Nanobody mutations against a DUF3291 domain-containing protein from Nostocales

Target, a DUF3291 domain-containing protein from Nostocales (possibly one domain of a longer protein): MFFVSSTYIQLKSPLYIPLVMFYLLRTALQVERASGKLNIRYRYMDRKYWTLSLWQDEASMKAYRNQGVHRQVMPKLSKWSSEAGFVNWYQESAKLPDWQIVEKRMQETGRRQQFGHFAG
Starting nanobody, 120 residues: QVQLQESGGGLVQPGGSLRLSCAASGSLDSIVLIGWYRQAPGKQREQVATINSAGTINYADSVKGRFTISRDNAKNTVYLQMNSLKPEDTAVYYCNAYWLASENEVAESWGQGTQVTVSS

The two are predicted to dock like this:
């Protein structure tokens, strides 16, 4: 069994791109040092930055998530992002799913948060 | 495409030391995680120590402070130095590696195992 984790963030404005890319690079460097990470993919589309990662188990992913740069950045995401999403599951295959499958799982069982205000 | 060969097992008195070696061959630059597992008779196989490509190390609580994992990249060999051995450490020790078979797929390789026996 392998643990799959996927997240996305959607920026409030293109003006945040340089700042967000700086922190995304730092969290990417952190994940390369993370114990139990087996594979990772990134995608940018429709102002959403997606991460898709494969882990030995959920505990390994949580240890990465709850420390270092990733932990320090999480409270700040609401300032730059209009929306964020998170989904995870166990699977038998060591193959990362297609992005269409990831998006479907995000819609069906994902946790999504909006940070925008009443323009909607 | 990654092959693993263990050596260094044997019989040792309590309090003694052994050093296990795991020689890796094949697609070595594809290895994302390598380490040691053990299985005692009638018990489930458990992770003992791992090291990833960034040099991040993880130990099982039962061996912390007594066992040391290290890697010699020039020799493509991973070592497990086992000190202060206890009868509870008696098991078959396996080298294990996770490696990228493709961009999206992780494969797993196991060595044949080497017996470590700690008897009073």
């Amino acid at each position: 069994m392998f643990f799959v984790s996927s997240t996305y963030i959607q920026l409030k404005s293109p003006l945040y791109i340089p700042l967000v890319m700086f922190y995304l690079l730092r969290t990417a460097l952190q994940v390369e040092r993370a114990s139990g990470k087996l594979n990772i993919r990134y995608r940018y589309m429709d102002r959403k930055y997606w991460t898709l990662s494969l882990w030995q188990d959920e505990a390994s992913m949580k240890a990465y998530r709850n420390q270092g740069v990733h932990r320090q950045v999480m409270p700040k995401l609401s300032k730059w992002s209009s929306e964020a999403g998170f989904v995870n599951w166990y699977q038998e295959s060591a193959k990362l799913p297609d992005w269409q499958i990831v998006e479907k799982r995000m819609q069906e069982t994902g946790r999504r948060q909006q940070f925008g205000h009443f323009a909607g | 495409q990654v092959q693993l060969q263990e050596s260094g097992g044997g019989l040792v008195q309590p309090g003694g030391s052994l050093r296990l070696s795991c020689a890796a061959s094949g697609s070595l630059d594809s290895i994302v995680l390598i380490g040691w597992y053990r299985q005692a008779p009638g018990k489930q196989r458990e992770q003992v120590a791992t090291i990833n490509s960034a040099g991040t190390i993880n130990y099982a609580d039962s061996v912390k402070g007594r066992f040391t994992i290290s890697r010699d990249n020039a020799k493509n060999t991973v070592y497990l130095q086992m000190n202060s051995l206890k009868p509870e450490d008696t098991a078959v020790y396996y080298c294990n590696a996770y490696w990228l078979a493709s961009e999206n797929e992780v494969a797993e390789s196991w060595g044949q195992g080497t017996q470590v026996t700690v008897s009073s």

Residues of both chains were numbered sequentially along the sequences shown, so the nanobody numbers do not follow an antibody scheme. The complexes were modelled, and every effect on binding came from a structure prediction model's own assessment of the interface; nothing was measured.

The site on the target combined a greasy patch with a polar, largely positive rim. Phe2, Leu38 and Leu54, all on strands, formed the patch, with Ala94 and Leu96 on a nearby loop. Around them lay Arg33, Ser35, Asn39, Arg41, Gln56, Ser60 and Lys95. In the starting model, the nanobody's CDR1 placed Val32 and Leu33 on the target's Leu38. CDR2 met the stretch from Arg33 to Ala34 through Asn52, Ala54 and Thr56. CDR3 covered the patch with Tyr98 and Val106, while Glu103 and Asn104 reached the target's Asn39, Arg41 and Leu96. This design was the first reference, and each candidate below was compared with the reference of its moment.

The first candidate replaced Asn52 in CDR2 with tryptophan. In the N52W variant, recognition of the target was predicted to be much poorer, and the reference was kept. The Asn52 side chain had hydrogen-bonded to the backbone of the target's Ala34. The model could not place Trp52 with confidence. A likely reason is that a bulky aromatic ring took the place of a compact amide suited to that bond.

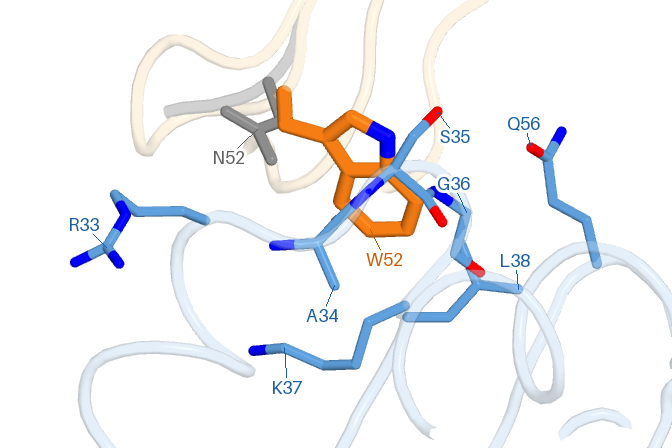
N52W laid onto the earlier pose, near the target's Arg33, Ala34 and Leu38, with the old side chain gray, the new one orange and the target's residues blue. These views use one predicted model apiece and draw its polar contacts as dashes; the discussion ignores those that don't recur across predictions.

The next candidate changed Asn104 in CDR3 to glutamine. The grip of the N104Q variant on the target was predicted to loosen greatly, so the reference stayed as it was. Asn104 had bonded through its side chain to the target's Arg41, and through its backbone to the backbone of Leu96. Glutamine carries the same amide on a longer chain, yet its position was uncertain in the model. The extra length may have been enough to disturb this pairing.

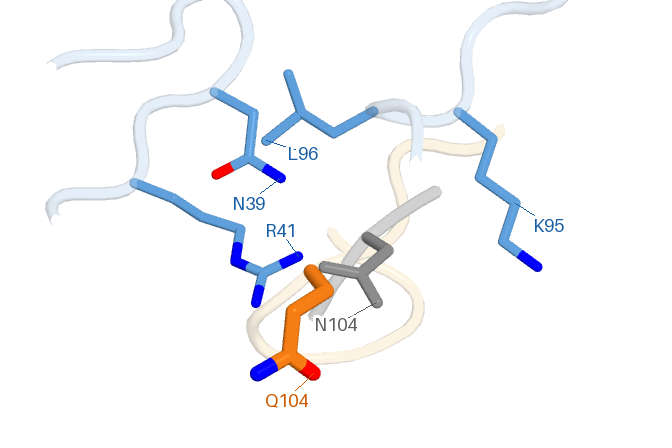
N104Q beside the target's Asn39, Arg41, Lys95 and Leu96.

Val106, also in CDR3, was then cut back to glycine. In the V106G variant, the bond with the target was predicted to be stronger than in the reference, and this candidate became the new reference. Val106 had packed on the target's Leu38 and Leu54 and paired with the backbone of Ala94; Gly106 made only slight contact with Ala94 and Lys95. Elsewhere in CDR3, the Tyr98 side chain gained a hydrogen bond to the backbone of Ala94 but gave up its packing on Gln56. Glu105 formed a salt bridge with the target's Lys95, and Glu108 came to rest on Phe2. The small glycine possibly let the loop settle differently, with these new contacts outweighing the lost ones.

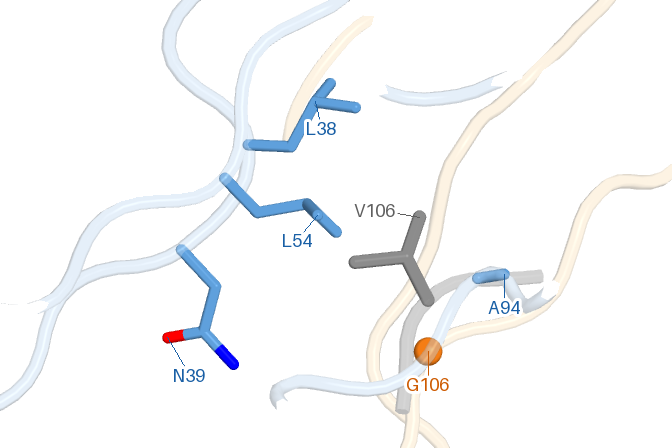
V106G near the target's Leu38, Asn39, Leu54 and Ala94.

Glu105, the CDR3 residue now paired with the target's Lys95, was changed to tyrosine. In the E105Y variant, recognition of the target was predicted to be far poorer, and the reference did not change. Glu105 had both packed against Lys95 and bridged to it by charge. Tyr105 had no dependable position in the model. Tyrosine is neutral, so the loss of the opposite charge facing a lysine is a plausible cause.

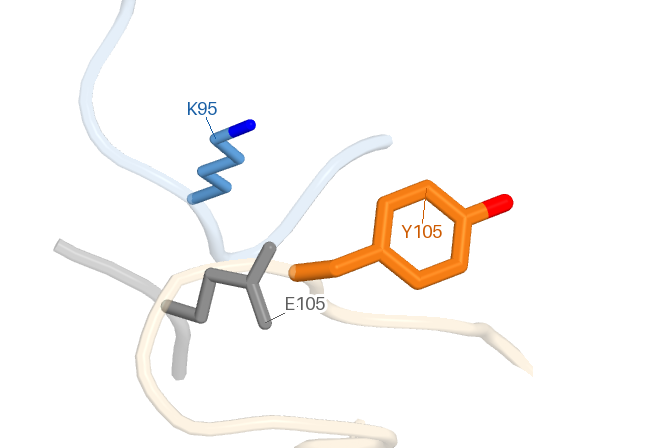
E105Y beside the target's Lys95.

Further along CDR3, Glu108 was replaced by proline. The grip of the E108P variant on the target was predicted to loosen severely, and the mutation was not carried forward. Glu108 had packed on the target's Phe2, whereas the placement of Pro108 was unreliable. Proline restricts the backbone, which may have been poorly tolerated in this part of the loop.

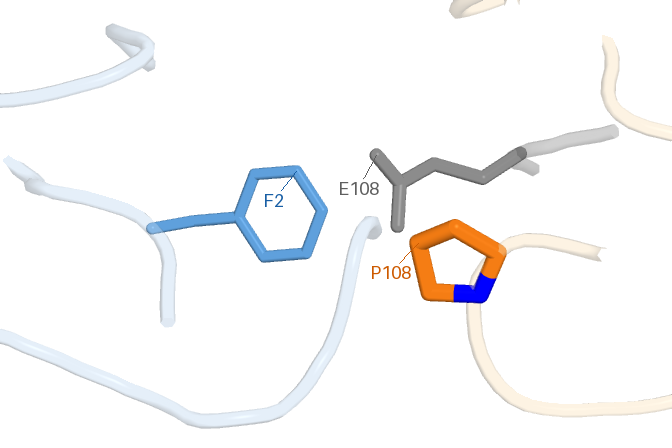
E108P laid onto the earlier pose, beside the target's Phe2.

One candidate combined three CDR3 mutations: Y98H, N104S and G106D. In this triple variant, the bond with the target was predicted to be far weaker than in the reference, which was retained. Tyr98 had packed on the target's Phe2, Leu38, Leu54 and Ala94, Asn104 had held Arg41 and Leu96, and Gly106 had lain lightly against Ala94 and Lys95. None of the three replacements was placed with confidence. More polar side chains at 98 and 106, close to a greasy patch, may have contributed, but the combination does not show which mutation did the harm.

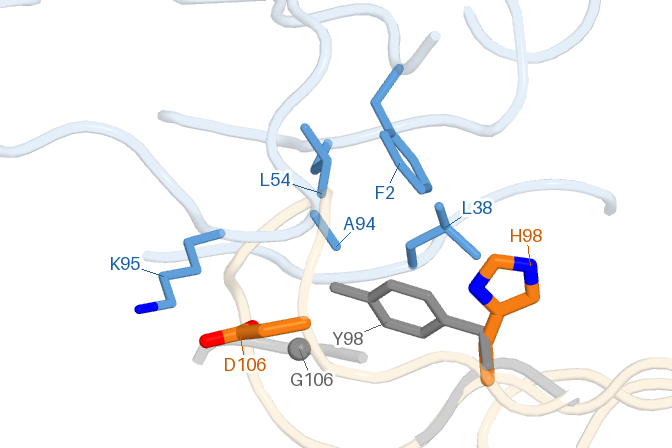
Y98H and G106D laid onto the earlier pose, near the target's Phe2, Leu38, Leu54, Ala94 and Lys95.

Glu108 was then changed to glutamine. In the E108Q variant, recognition of the target was predicted to be essentially intact, and with no gain to show, the reference stayed in place. Both the old and the new side chain packed on the target's Phe2. Glutamine is close to glutamate in size but uncharged, so the negative charge at this position seemed to matter little.

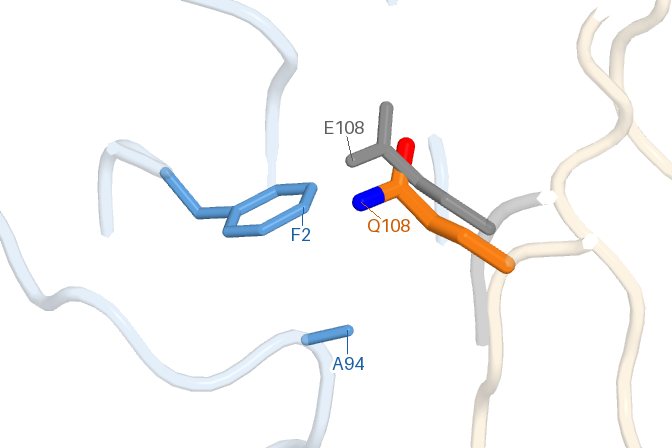
E108Q near the target's Phe2 and Ala94.

In CDR1, Val32 became leucine. The grip of the V32L variant on the target was predicted to loosen drastically, leaving the reference unchanged. Val32 had packed on the target's Leu38, and Leu32 could not be confidently positioned there. Both residues are greasy, so polarity is not the issue. The larger side chain may have fitted less well, though the contacts alone do not account for so large a drop.

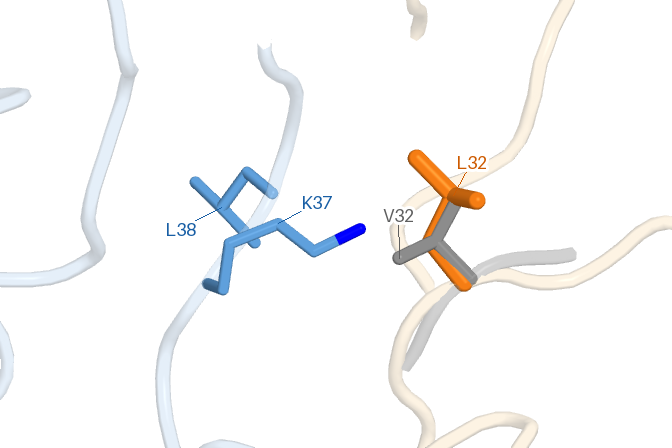
V32L laid onto the earlier pose, near the target's Lys37 and Leu38.

Tyr98 of CDR3 was next reduced to alanine. In the Y98A variant, the bond with the target was predicted to be much weaker than in the reference, and the tyrosine was kept. Tyr98 had covered the target's Phe2, Leu38, Leu54 and Ala94, and its side chain had bonded to the backbone of Ala94. Ala98 had no trustworthy placement. Alanine is too small to cover such a patch, which probably explains the loss.

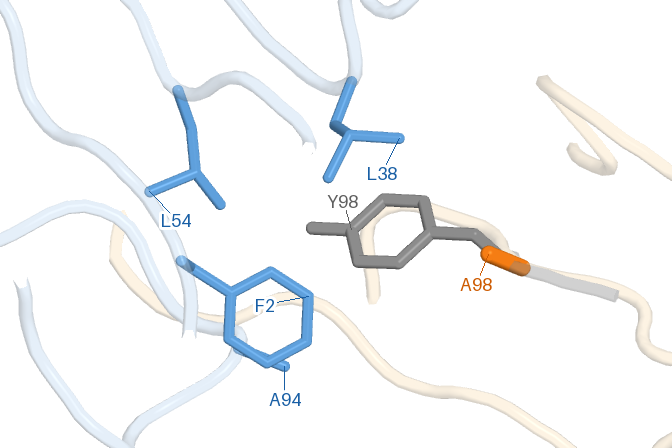
Y98A laid onto the earlier pose, near the target's Phe2, Leu38, Leu54 and Ala94.

Glu105 was tried again, this time as glycine. In the E105G variant, recognition of the target was predicted to be far poorer, and the reference held. Glycine has no side chain to pack on the target's Lys95 or to answer its charge, and its own position in the model was doubtful. As with the tyrosine tried here, the missing negative charge is a reasonable explanation.

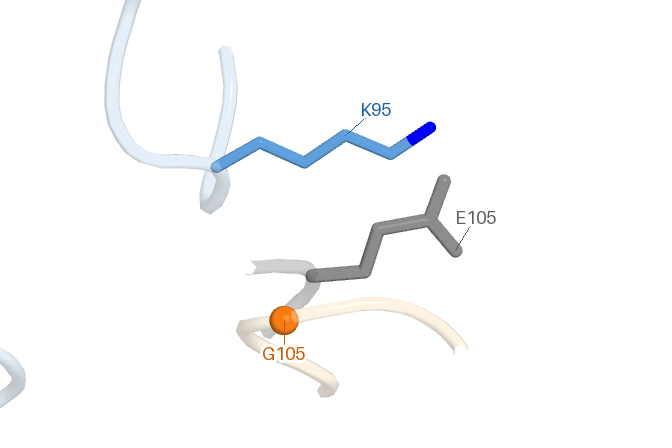
E105G laid onto the earlier pose, beside the target's Lys95.

Thr56 in CDR2 was changed to aspartate. The grip of the T56D variant on the target was predicted to loosen greatly, so threonine remained in the reference. The Thr56 side chain had bonded to the backbone of the target's Arg33 and packed on Ser35. Asp56 could not be placed reliably. Exchanging a neutral hydroxyl for a charged group may have upset that bond, and the nearby positive charge of Arg33 evidently did not compensate.

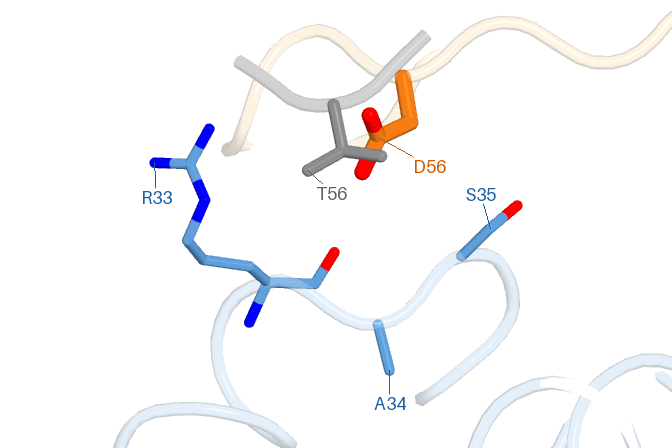
T56D near the target's Arg33, Ala34 and Ser35.

Two neighbours in CDR1 were mutated together, V32I and L33R. In this double variant, the bond with the target was predicted to be far weaker than in the reference, which was kept. Val32 had packed on the target's Leu38, and Leu33 on Leu38 and Gln56. Neither new side chain had a confident position. A charged arginine in place of a greasy leucine over Leu38 is a plausible source of trouble, but the share of each mutation cannot be separated.

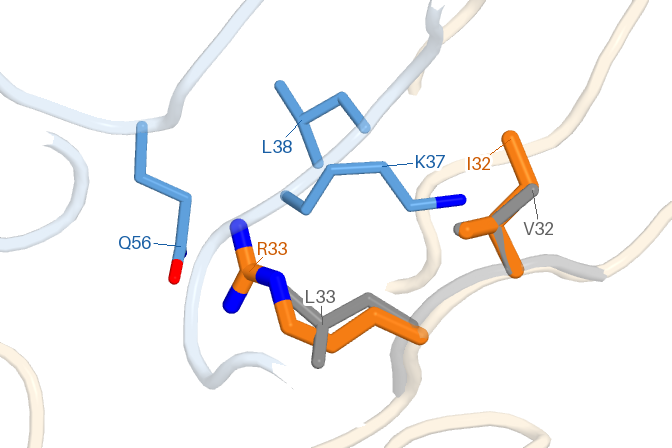
V32I and L33R laid onto the earlier pose, near the target's Lys37, Leu38 and Gln56.

Tyr98 then became glutamine. In the Y98Q variant, recognition of the target was predicted to be much poorer, and the reference was not replaced. The aromatic ring had packed on the target's Phe2, Leu38, Leu54 and Ala94; the model was unsure where Gln98 belonged. A flexible, polar amide is probably a poor substitute for a ring over this greasy surface.

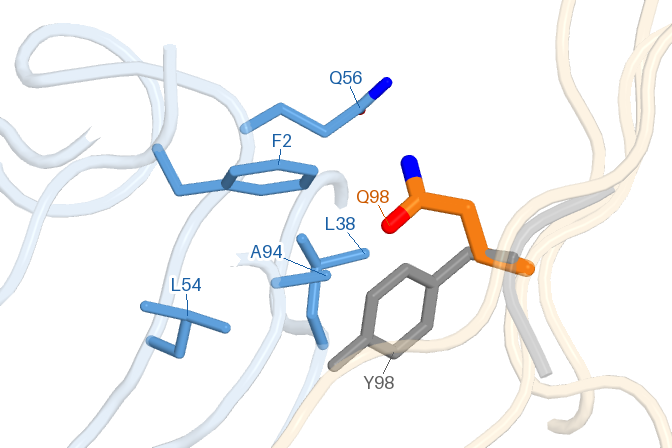
Y98Q laid onto the earlier pose, near the target's Phe2, Leu38, Leu54, Gln56 and Ala94.

Another candidate carried three CDR3 mutations, L100V, A107Q and E108K. The grip of this variant on the target was predicted to loosen, and none of the three was carried forward. Leu100 had lightly met the target's Asn39, and Val100 lightly met Leu38 and Asn39. Ala107 lost a slight contact with Ala94 on becoming glutamine. Lys108 still packed on Phe2, and Asn104 gained packing on Leu96. These small shifts do not explain the weaker prediction or single out one mutation.

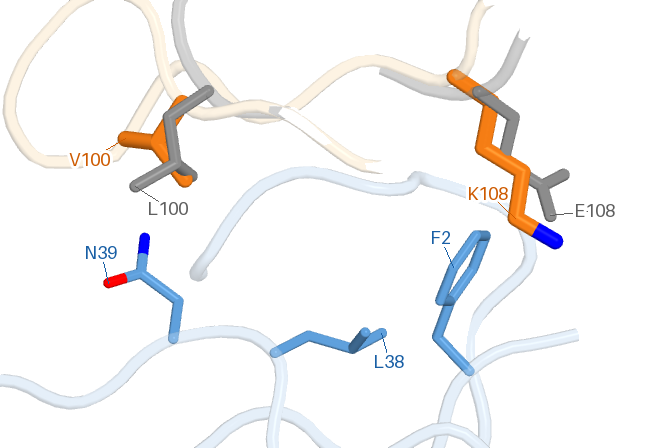
E108K and L100V near the target's Phe2, Leu38 and Asn39.

The next candidate paired S53R in CDR2 with N104W in CDR3. In this double variant, the bond with the target was predicted to be stronger than in the reference, and both mutations entered the new reference. Neither Ser53 nor Arg53 had a steady contact with the target. Trp104 gave up asparagine's side-chain bond to the target's Arg41 but packed on Arg41, Leu52, Leu96 and Trp99, and it kept the backbone pairing with Leu96. The contacts therefore point to the broad aromatic surface of Trp104, although S53R was never tested apart from it.

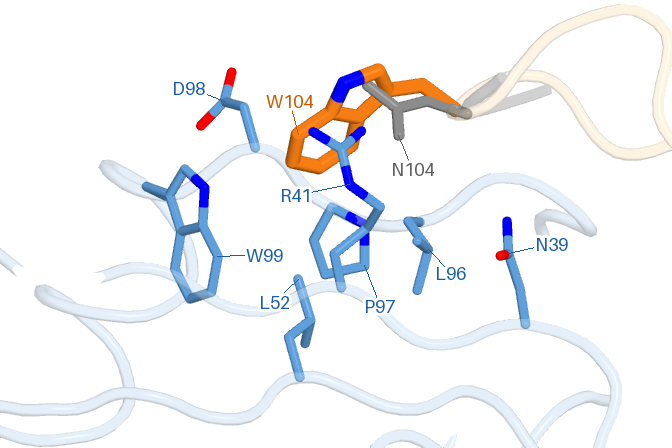
N104W near the target's Arg41, Leu52, Leu96 and Trp99.

Tyr98 was changed once more, to phenylalanine. In the Y98F variant, recognition of the target was predicted to be better, and Phe98 was taken into the reference. Phe98 packed on the same target residues as before, Phe2, Leu38, Leu54 and Ala94, but lost the side-chain bond to the backbone of Ala94. Gly106 now paired with Ala94, backbone to backbone. The ring appeared to matter more than the hydroxyl, in keeping with the greasy surroundings.

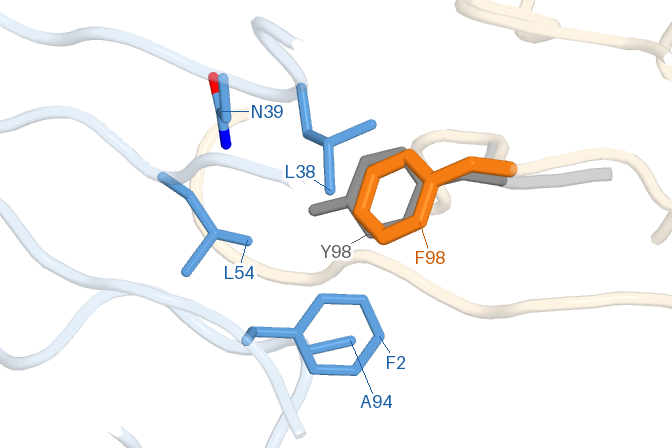
Y98F near the target's Phe2, Leu38, Asn39, Leu54 and Ala94.

Three mutations followed together: N58R in CDR2, with A101K and G106V in CDR3. The grip of this variant on the target was predicted to tighten, and all three joined the reference. Asn58 had only grazed the target's Ser35, while the Arg58 side chain hydrogen-bonded to Ser35 and Ser60. Residue 101 had no steady contact before or after. Val106 packed on Leu38, Asn39 and Leu54 and kept the backbone pairing with Ala94. In exchange, Gln47 lost its bond to Gln56, Phe98 its packing on Ala94, and Glu103 its packing on Arg41. The longer reach of Arg58 and the greasy side chain of Val106 may both have helped, but their effects were not separated.

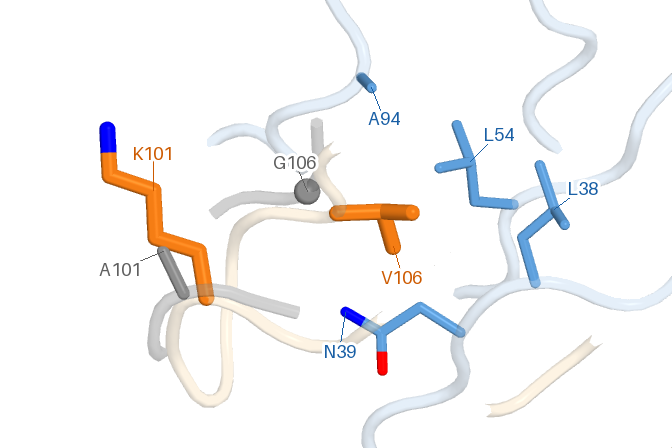
G106V and A101K near the target's Leu38, Asn39, Leu54 and Ala94.

Leu100 in CDR3 was then replaced by serine. In the L100S variant, the bond with the target was predicted to be about as strong as in the reference, which was left unchanged. Leu100 had packed on the target's Asn39, and Ser100 made no lasting contact. The Glu103 backbone gained a hydrogen bond to Arg41, while Val106 lost its packing on Leu54. Leu100 therefore seemed to add little, perhaps because its main neighbour was a polar residue.

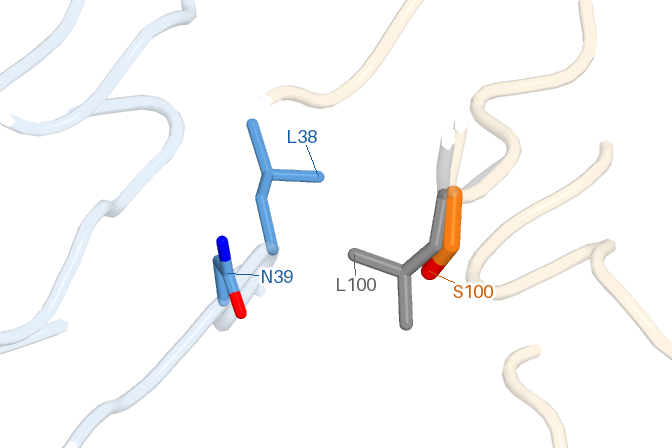
L100S near the target's Leu38 and Asn39.

A further candidate joined T56D in CDR2 with W104Y in CDR3. In this double variant, recognition of the target was predicted to be far poorer, and neither mutation was kept. Asp56 bonded to the target's Ser35 and still packed on it, but the bond to the Arg33 backbone was gone. Tyr104 kept the packing on Arg41 and the backbone pairing with Leu96, and Gln47 regained its bond to Gln56. So many surviving contacts do not explain the size of the drop. T56D had also done badly alone, so the result says little about Tyr104 itself.

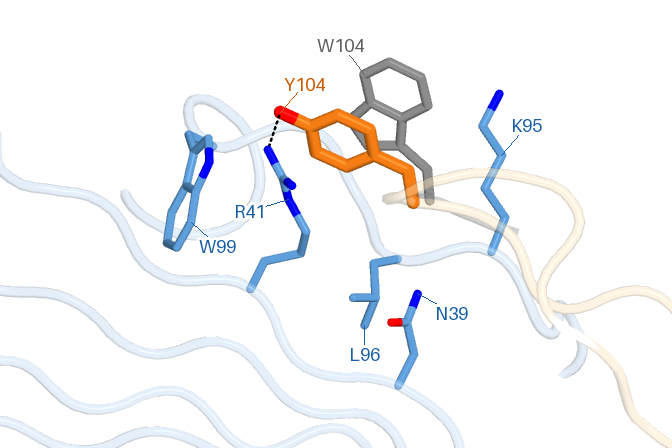
W104Y near the target's Asn39, Arg41, Lys95, Leu96 and Trp99.

The last reference was thus the best design overall, predicted to bind far better than the starting nanobody. It differed from the start by S53R, N58R, Y98F, A101K and N104W; position 106 had gone from valine to glycine and back.

Final nanobody: QVQLQESGGGLVQPGGSLRLSCAASGSLDSIVLIGWYRQAPGKQREQVATINRAGTIRYADSVKGRFTISRDNAKNTVYLQMNSLKPEDTAVYYCNAFWLKSEWEVAESWGQGTQVTVSS

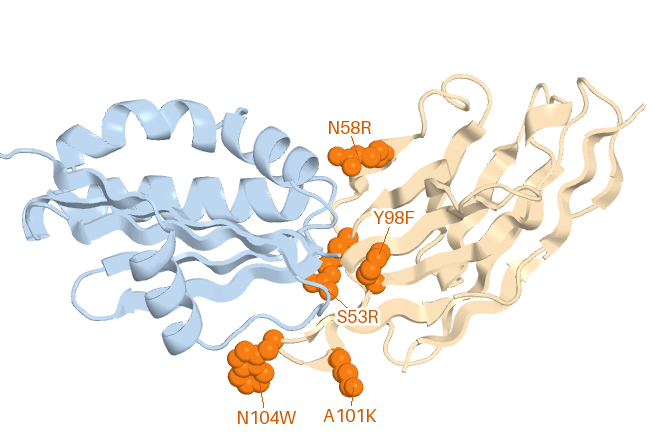
The whole final complex, with the target pale blue, the binder pale orange and the side chains that differ from the start as orange spheres.

Taken together, the predictions favor a binder that covers the target's greasy patch with an aromatic ring and meets the polar rim with well-matched side chains. Position 98 carries the patch formed by Phe2, Leu38 and Leu54. It calls for a ring, with phenylalanine preferred to tyrosine, while alanine and glutamine are to be avoided. Position 104, near Arg41 and Leu96, favors tryptophan, with the caveat that it arrived alongside S53R; glutamine did badly there. Position 105 should stay glutamate opposite Lys95, since both glycine and tyrosine were costly.

In CDR2, the predictions favor keeping the asparagine at 52 and the threonine at 56, whose side chains bond to the backbone of the target's Ala34 and Arg33. Tryptophan at 52 and aspartate at 56 are best avoided. Arginine at 58 looks useful for reaching Ser35 and Ser60, though it was tested only in company. In CDR1, valine at 32 is favored over leucine, and a greasy residue at 33 suits Leu38, although arginine there was tried only together with V32I.

Position 106 depends on its surroundings: glycine helped in the early loop, and valine came back as part of a later improvement. Position 108 accepts glutamate or glutamine but not proline, and position 100 tolerates serine. The general lesson is to keep polar replacements off the greasy patch, to keep a negative charge facing Lys95, and to judge a CDR3 mutation in the loop that will actually carry it.